Side-chain chemistry at an antibody interface with a DUF5915 domain-containing protein

A surface that mixes arginines with glutamates poses a problem of compensation: each charged group that a binder withdraws from water needs a new partner, and little hydrophobic area is available to offset the cost. The largely helical site studied here, on a DUF5915 domain-containing protein from Actinomycetes, was of this kind.

The target sequence was: MASEAGATLALDLDLTPELRRAGLARDAIRLIQETRKNSGLEATDRIRLRYQPHREEAARALVEHRTLVADEVLATDCAEGTPTWPDAESFTDEPLGLTFGSAAHEVLAPGPERAPG

The starting antibody Fv was: VH: DVQLQESGPSLVKPSQTLSLTCSVTGDSITKDFWSWIRKFPGNRLEYMGYVSLEGFTYYNPSLKSRISITRDTSKNQYYLDLNSVTTEDTATYYCANIDDGYWGQGTLVTVSA VL: DIVLTQSPATLSVTPGNSVSLSCRASQSVDKFLHWYQQKSHESPRLLIKYATERMSGIPSRFRGRGRGTRFRLSINSVETEDFGMYFCQQSYSRNSTFGGGTKLEIK

All structures, and every judgement of whether a mutation helped or hindered binding, were computed rather than measured. HC and LC mark the binder's heavy and light chains, each numbered sequentially, and residues without a prefix belong to the target. The starting design served as the first lead.

1. The binder was modified through HC L53→D and LC K31→N, and its predicted affinity fell sharply. HC L53 had rested against target V63, while LC K31 had lain near the similarly charged R20. The variant could not be placed reliably on the target. A carboxylate beside valine may have cost more than any relief of repulsion, although the mutations were not separated.

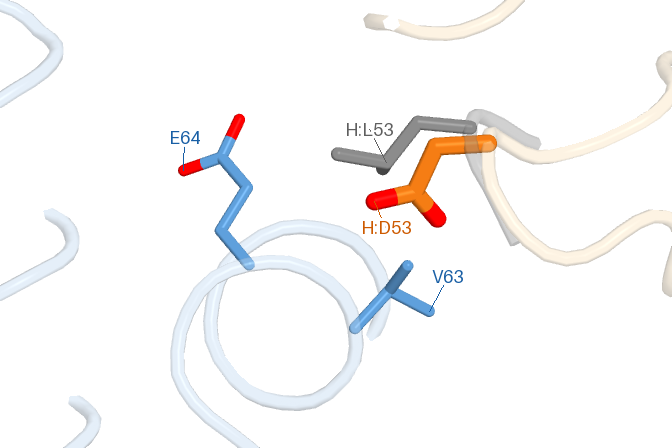
HC L53→D is overlaid on the earlier pose near target V63 and E64, with the old side chain gray, the new one orange and target residues blue. Each close-up shows one of several predicted models, with close polar atoms joined by dashes; the discussion ignores those that don't recur across predictions.

2. Carrying HC S52→D and LC S93→E, the modelled complex appeared more stable than that of the current lead. HC S52 had grazed V63, whereas the aspartate lay near the like charge of E80. LC S93 had brushed H54, R55 and E56, and the glutamate remained marginal at H54 and E56. These contacts did not explain the gain. Both mutations were carried forward.

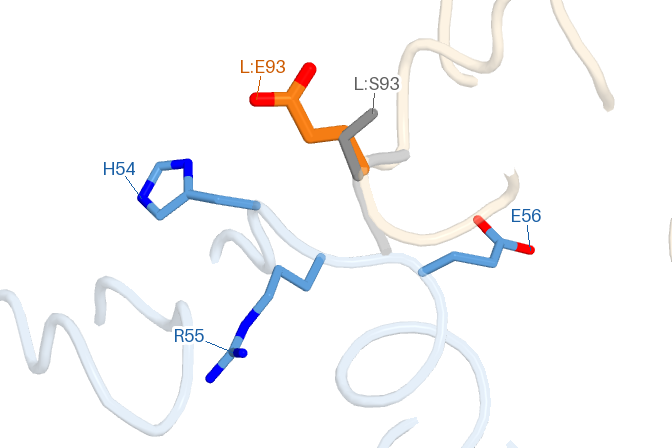
LC S93→E is shown beside target H54, R55 and E56.

3. In the computational screen, HC L53→F with LC D30→E was predicted to weaken binding. The phenyl ring extended the leucine's packing from V63 to E64, and LC E30 formed a salt bridge with R55 where the shorter aspartate had lacked a steady partner. However, LC Y92 lost its hydrogen bond to R55, which may have offset these additions. The lead was unchanged.

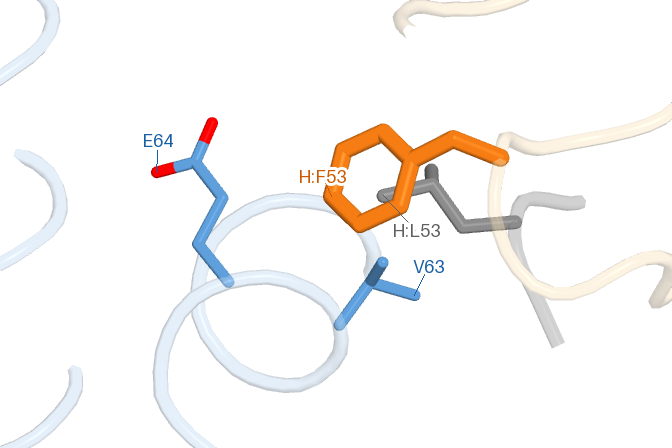
HC L53→F is shown with target V63 and E64.

4. Grafting LC Y92→I and LC R94→K onto the current lead greatly loosened its predicted grip. LC Y92 had packed against R55 and hydrogen-bonded to it, while LC R94 had lain along P53, H54, R55 and A59 and paired with E80. No dependable pose emerged. Lysine preserves the charge but not the flat guanidinium group, and isoleucine lacks both ring and hydroxyl, so either change could have been responsible.

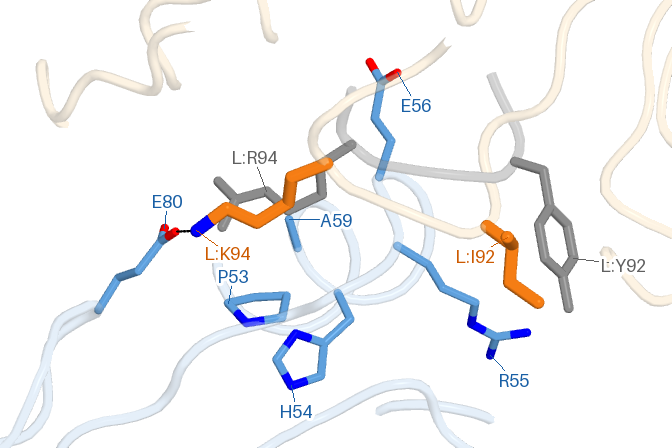
LC R94→K and LC Y92→I are shown with target P53, H54, R55, E56, A59 and E80.

5. The affinity of the variant bearing HC F33→Y, HC L53→F and LC D30→E was estimated to be higher than that of the current lead. HC Y33 retained the ring's packing against R60 and V63 and added a hydrogen bond to E64. The other mutations made the same contacts as in variant 3, and LC R94 gained a salt bridge with E56. Only HC F33→Y distinguished the two variants, so it accounted for the reversal, probably through its hydroxyl. All three mutations entered the lead.

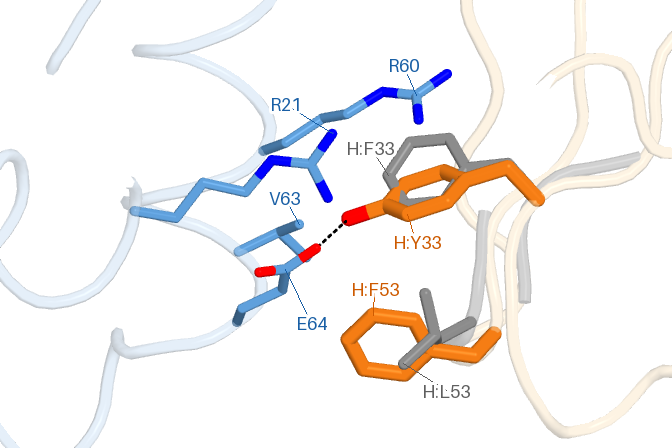
HC F33→Y and HC L53→F are shown near target R21, R60, V63 and E64, with the old binder overlaid on the new pose.

6. Compared with the current lead, HC Y33→H with LC F32→L was predicted to reduce affinity severely. HC Y33 had engaged R60, V63 and E64, and LC F32 had lain against R20 and E57. The new contacts could not be assigned with confidence, but the smaller side chains plausibly covered less surface, and histidine may have fallen short of E64.

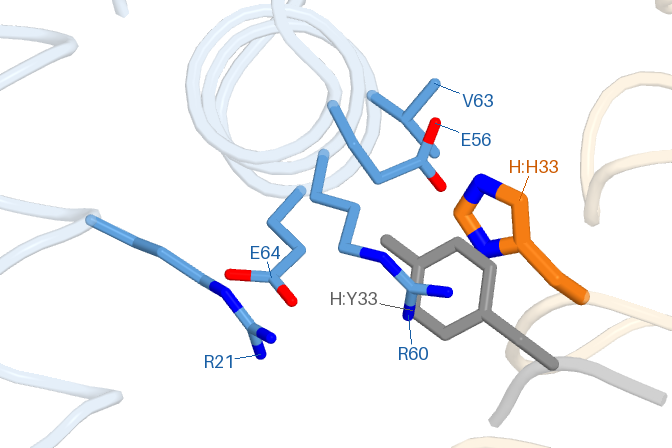
HC Y33→H is shown among target R21, E56, R60, V63 and E64.

7. When the binder was altered through HC Y50→H and LC F32→R, its computed affinity dropped steeply. HC Y50 had supplied both packing and a hydrogen bond to E56. Arginine at LC 32 might have paired with E57, but would also have brought positive charge near R20. Without a reliable pose, this explanation remained tentative.

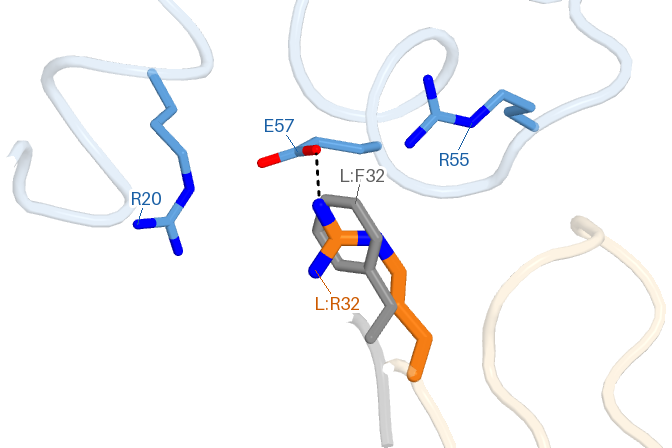
LC F32→R is shown with target R20, R55 and E57.

8. With LC E30→M and LC R94→A, the modelled complex appeared far less stable than that of the current lead, and its geometry was uncertain. Neither replacement could sustain the former salt bridges, from LC E30 to R55 and from LC R94 to E56 and E80. Earlier leads had managed without the bridge to R55, suggesting that truncating the arginine was the greater loss.

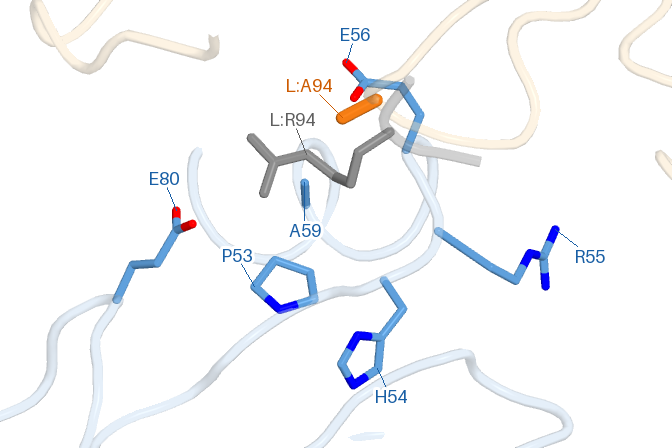
LC R94→A is overlaid on the earlier pose beside target P53, H54, R55, E56, A59 and E80.

9. The screen predicted that HC F53→N with LC Y92→F would weaken binding considerably. LC F92 preserved the tyrosine's packing against R55 and its backbone hydrogen bond with E56. By contrast, HC N53 only skimmed V63, where the ring had covered V63 and E64. Elsewhere, HC Y33 lost its packing with V63, LC Y50 its packing with P17, and LC R94 its bridge to E56. Poorer coverage of V63 seemed the likelier cause.

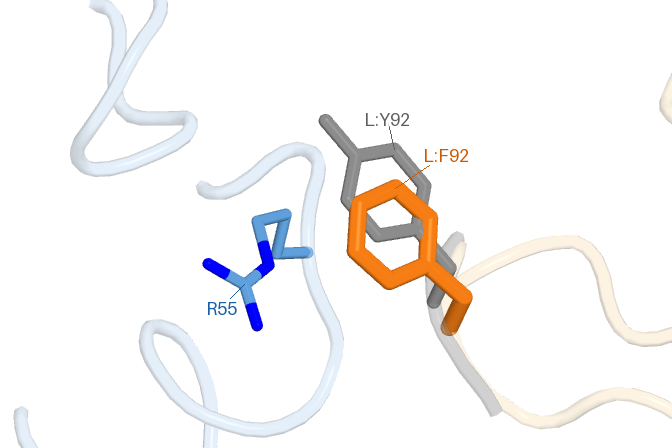
LC Y92→F is shown beside target R55.

10. Introducing HC D32→G and HC F56→N into the current lead improved its predicted grip. Neither residue at HC 32 contacted the target steadily, and HC 56 merely exchanged a glancing contact with R66 for one with V63. LC R94 gained packing against E56, but the mutated residues' own contacts offered no clear explanation. Both mutations were retained.

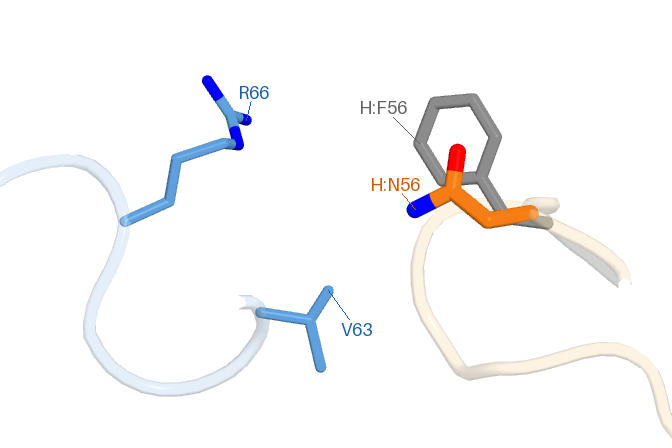
HC F56→N is shown with target V63 and R66.

11. For the variant combining HC E54→A, LC Y50→F and LC R94→V, estimated affinity was far below that of the current lead. HC E54 had packed against V63 and paired with R66, LC Y50 had rested on P17, and LC R94 had bridged E56 and E80. No trustworthy pose was found. Removing charged partners from both chains was a plausible cause, although individual contributions were unresolved.

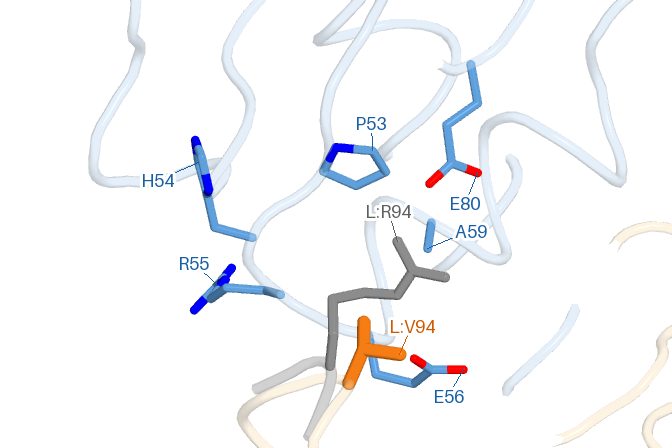
LC R94→V is overlaid on the earlier pose near target P53, H54, R55, E56, A59 and E80.

12. Relative to the current lead, LC E93→R with LC R94→H was expected to reduce affinity greatly. LC E93 had been peripheral, whereas LC R94 had packed along P53 to E56 and against A59. The binding geometry became uncertain. Histidine, shorter and mostly neutral, probably could not sustain the salt bridges, and an arginine one position earlier apparently did not compensate.

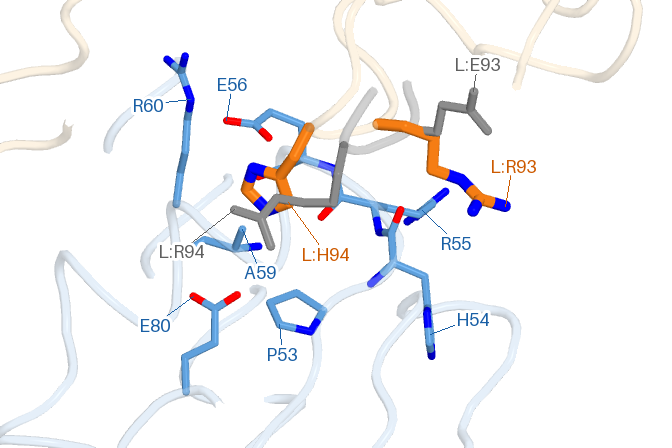
LC R94→H and LC E93→R are overlaid on the earlier pose with target P53 to E56, A59, R60 and E80.

13. Modification through HC Y33→L and LC Y92→H lowered predicted affinity drastically. The tyrosines had combined packing with hydrogen bonds, to E64 and R55 respectively. The variant had no well-defined placement, but leucine offers no side-chain hydrogen bond and histidine has less reach, so both sites may have suffered.

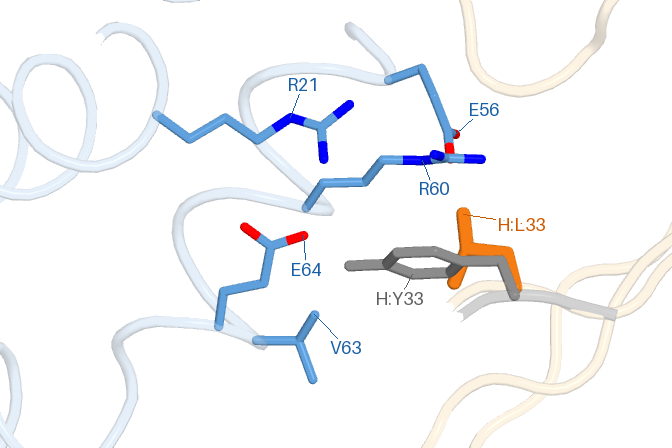
HC Y33→L is overlaid on the earlier pose among target R21, E56, R60, V63 and E64.

14. Bearing LC Y50→W and LC Y92→W, the computed complex appeared much less stable than that of the current lead. The binder adopted a different pose: LC 50 left P17 for the stretch from P53 to E56 and A59, while LC 92 moved from R55 and E56 to R60. The bulkier indoles may not have fitted the original arrangement.

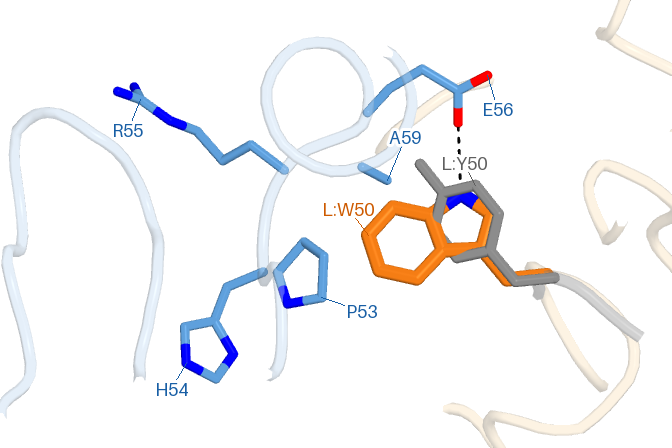
LC Y50→W is shown near target P53 to E56 and A59, with the old binder overlaid on the new pose.

15. In the screen, HC F53→R with HC E54→Y was predicted to weaken binding. HC R53 packed against E64 and hydrogen-bonded to its backbone, but gave up the ring's contact with V63. HC Y54 lay against V63 and R66 without the glutamate's salt bridge. New packing of HC D52 against V63 apparently did not repay these losses.

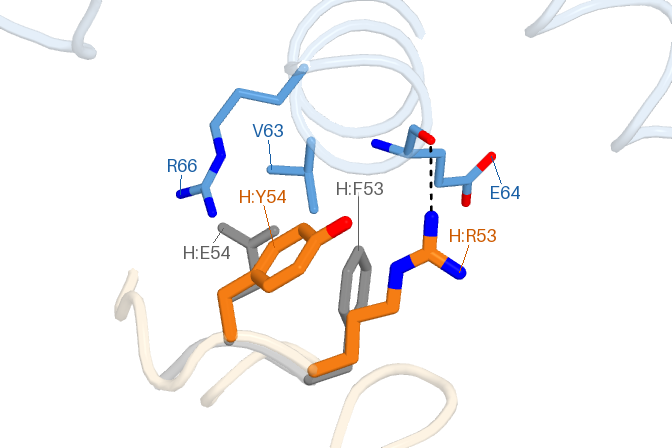
HC F53→R and HC E54→Y are shown with target V63, E64 and R66.

Variant 10 was the best design overall, with a confidently modelled interface and far better predicted binding than the start. It carried HC D32→G, HC F33→Y, HC S52→D, HC L53→F, HC F56→N, LC D30→E and LC S93→E.

Its sequence was: VH: DVQLQESGPSLVKPSQTLSLTCSVTGDSITKGYWSWIRKFPGNRLEYMGYVDFEGNTYYNPSLKSRISITRDTSKNQYYLDLNSVTTEDTATYYCANIDDGYWGQGTLVTVSA VL: DIVLTQSPATLSVTPGNSVSLSCRASQSVEKFLHWYQQKSHESPRLLIKYATERMSGIPSRFRGRGRGTRFRLSINSVETEDFGMYFCQQSYERNSTFGGGTKLEIK

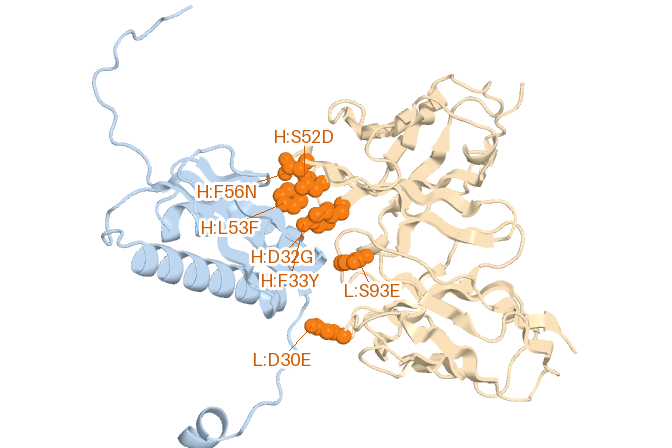
The final complex is shown with the target pale blue, the binder pale orange and side chains that differ from the start as orange spheres.

The predictions favored aromatic packing flanked by complementary charges. On the heavy chain, the clearest preference was tyrosine at HC 33, covering R60 and V63 while reaching E64. It was accompanied by a hydrophobic residue at HC 53 against V63, glutamate at HC 54 for R66, tyrosine at HC 50 for E56, and the unvaried HC D99 for R60. On the light chain, they favored arginine at LC 94 for E56 and E80, tyrosines at LC 92 and LC 50 against R55 and P17, and phenylalanine at LC 32 against E57. LC E30 paired with R55, though its own benefit was not established. Because mutations came in combinations, most of these preferences remained inferences. Within that limit, the predictions argued against replacing LC R94, placing polar or charged residues at HC 53, shrinking the contacting aromatics, or enlarging LC 50 and LC 92 together to tryptophan.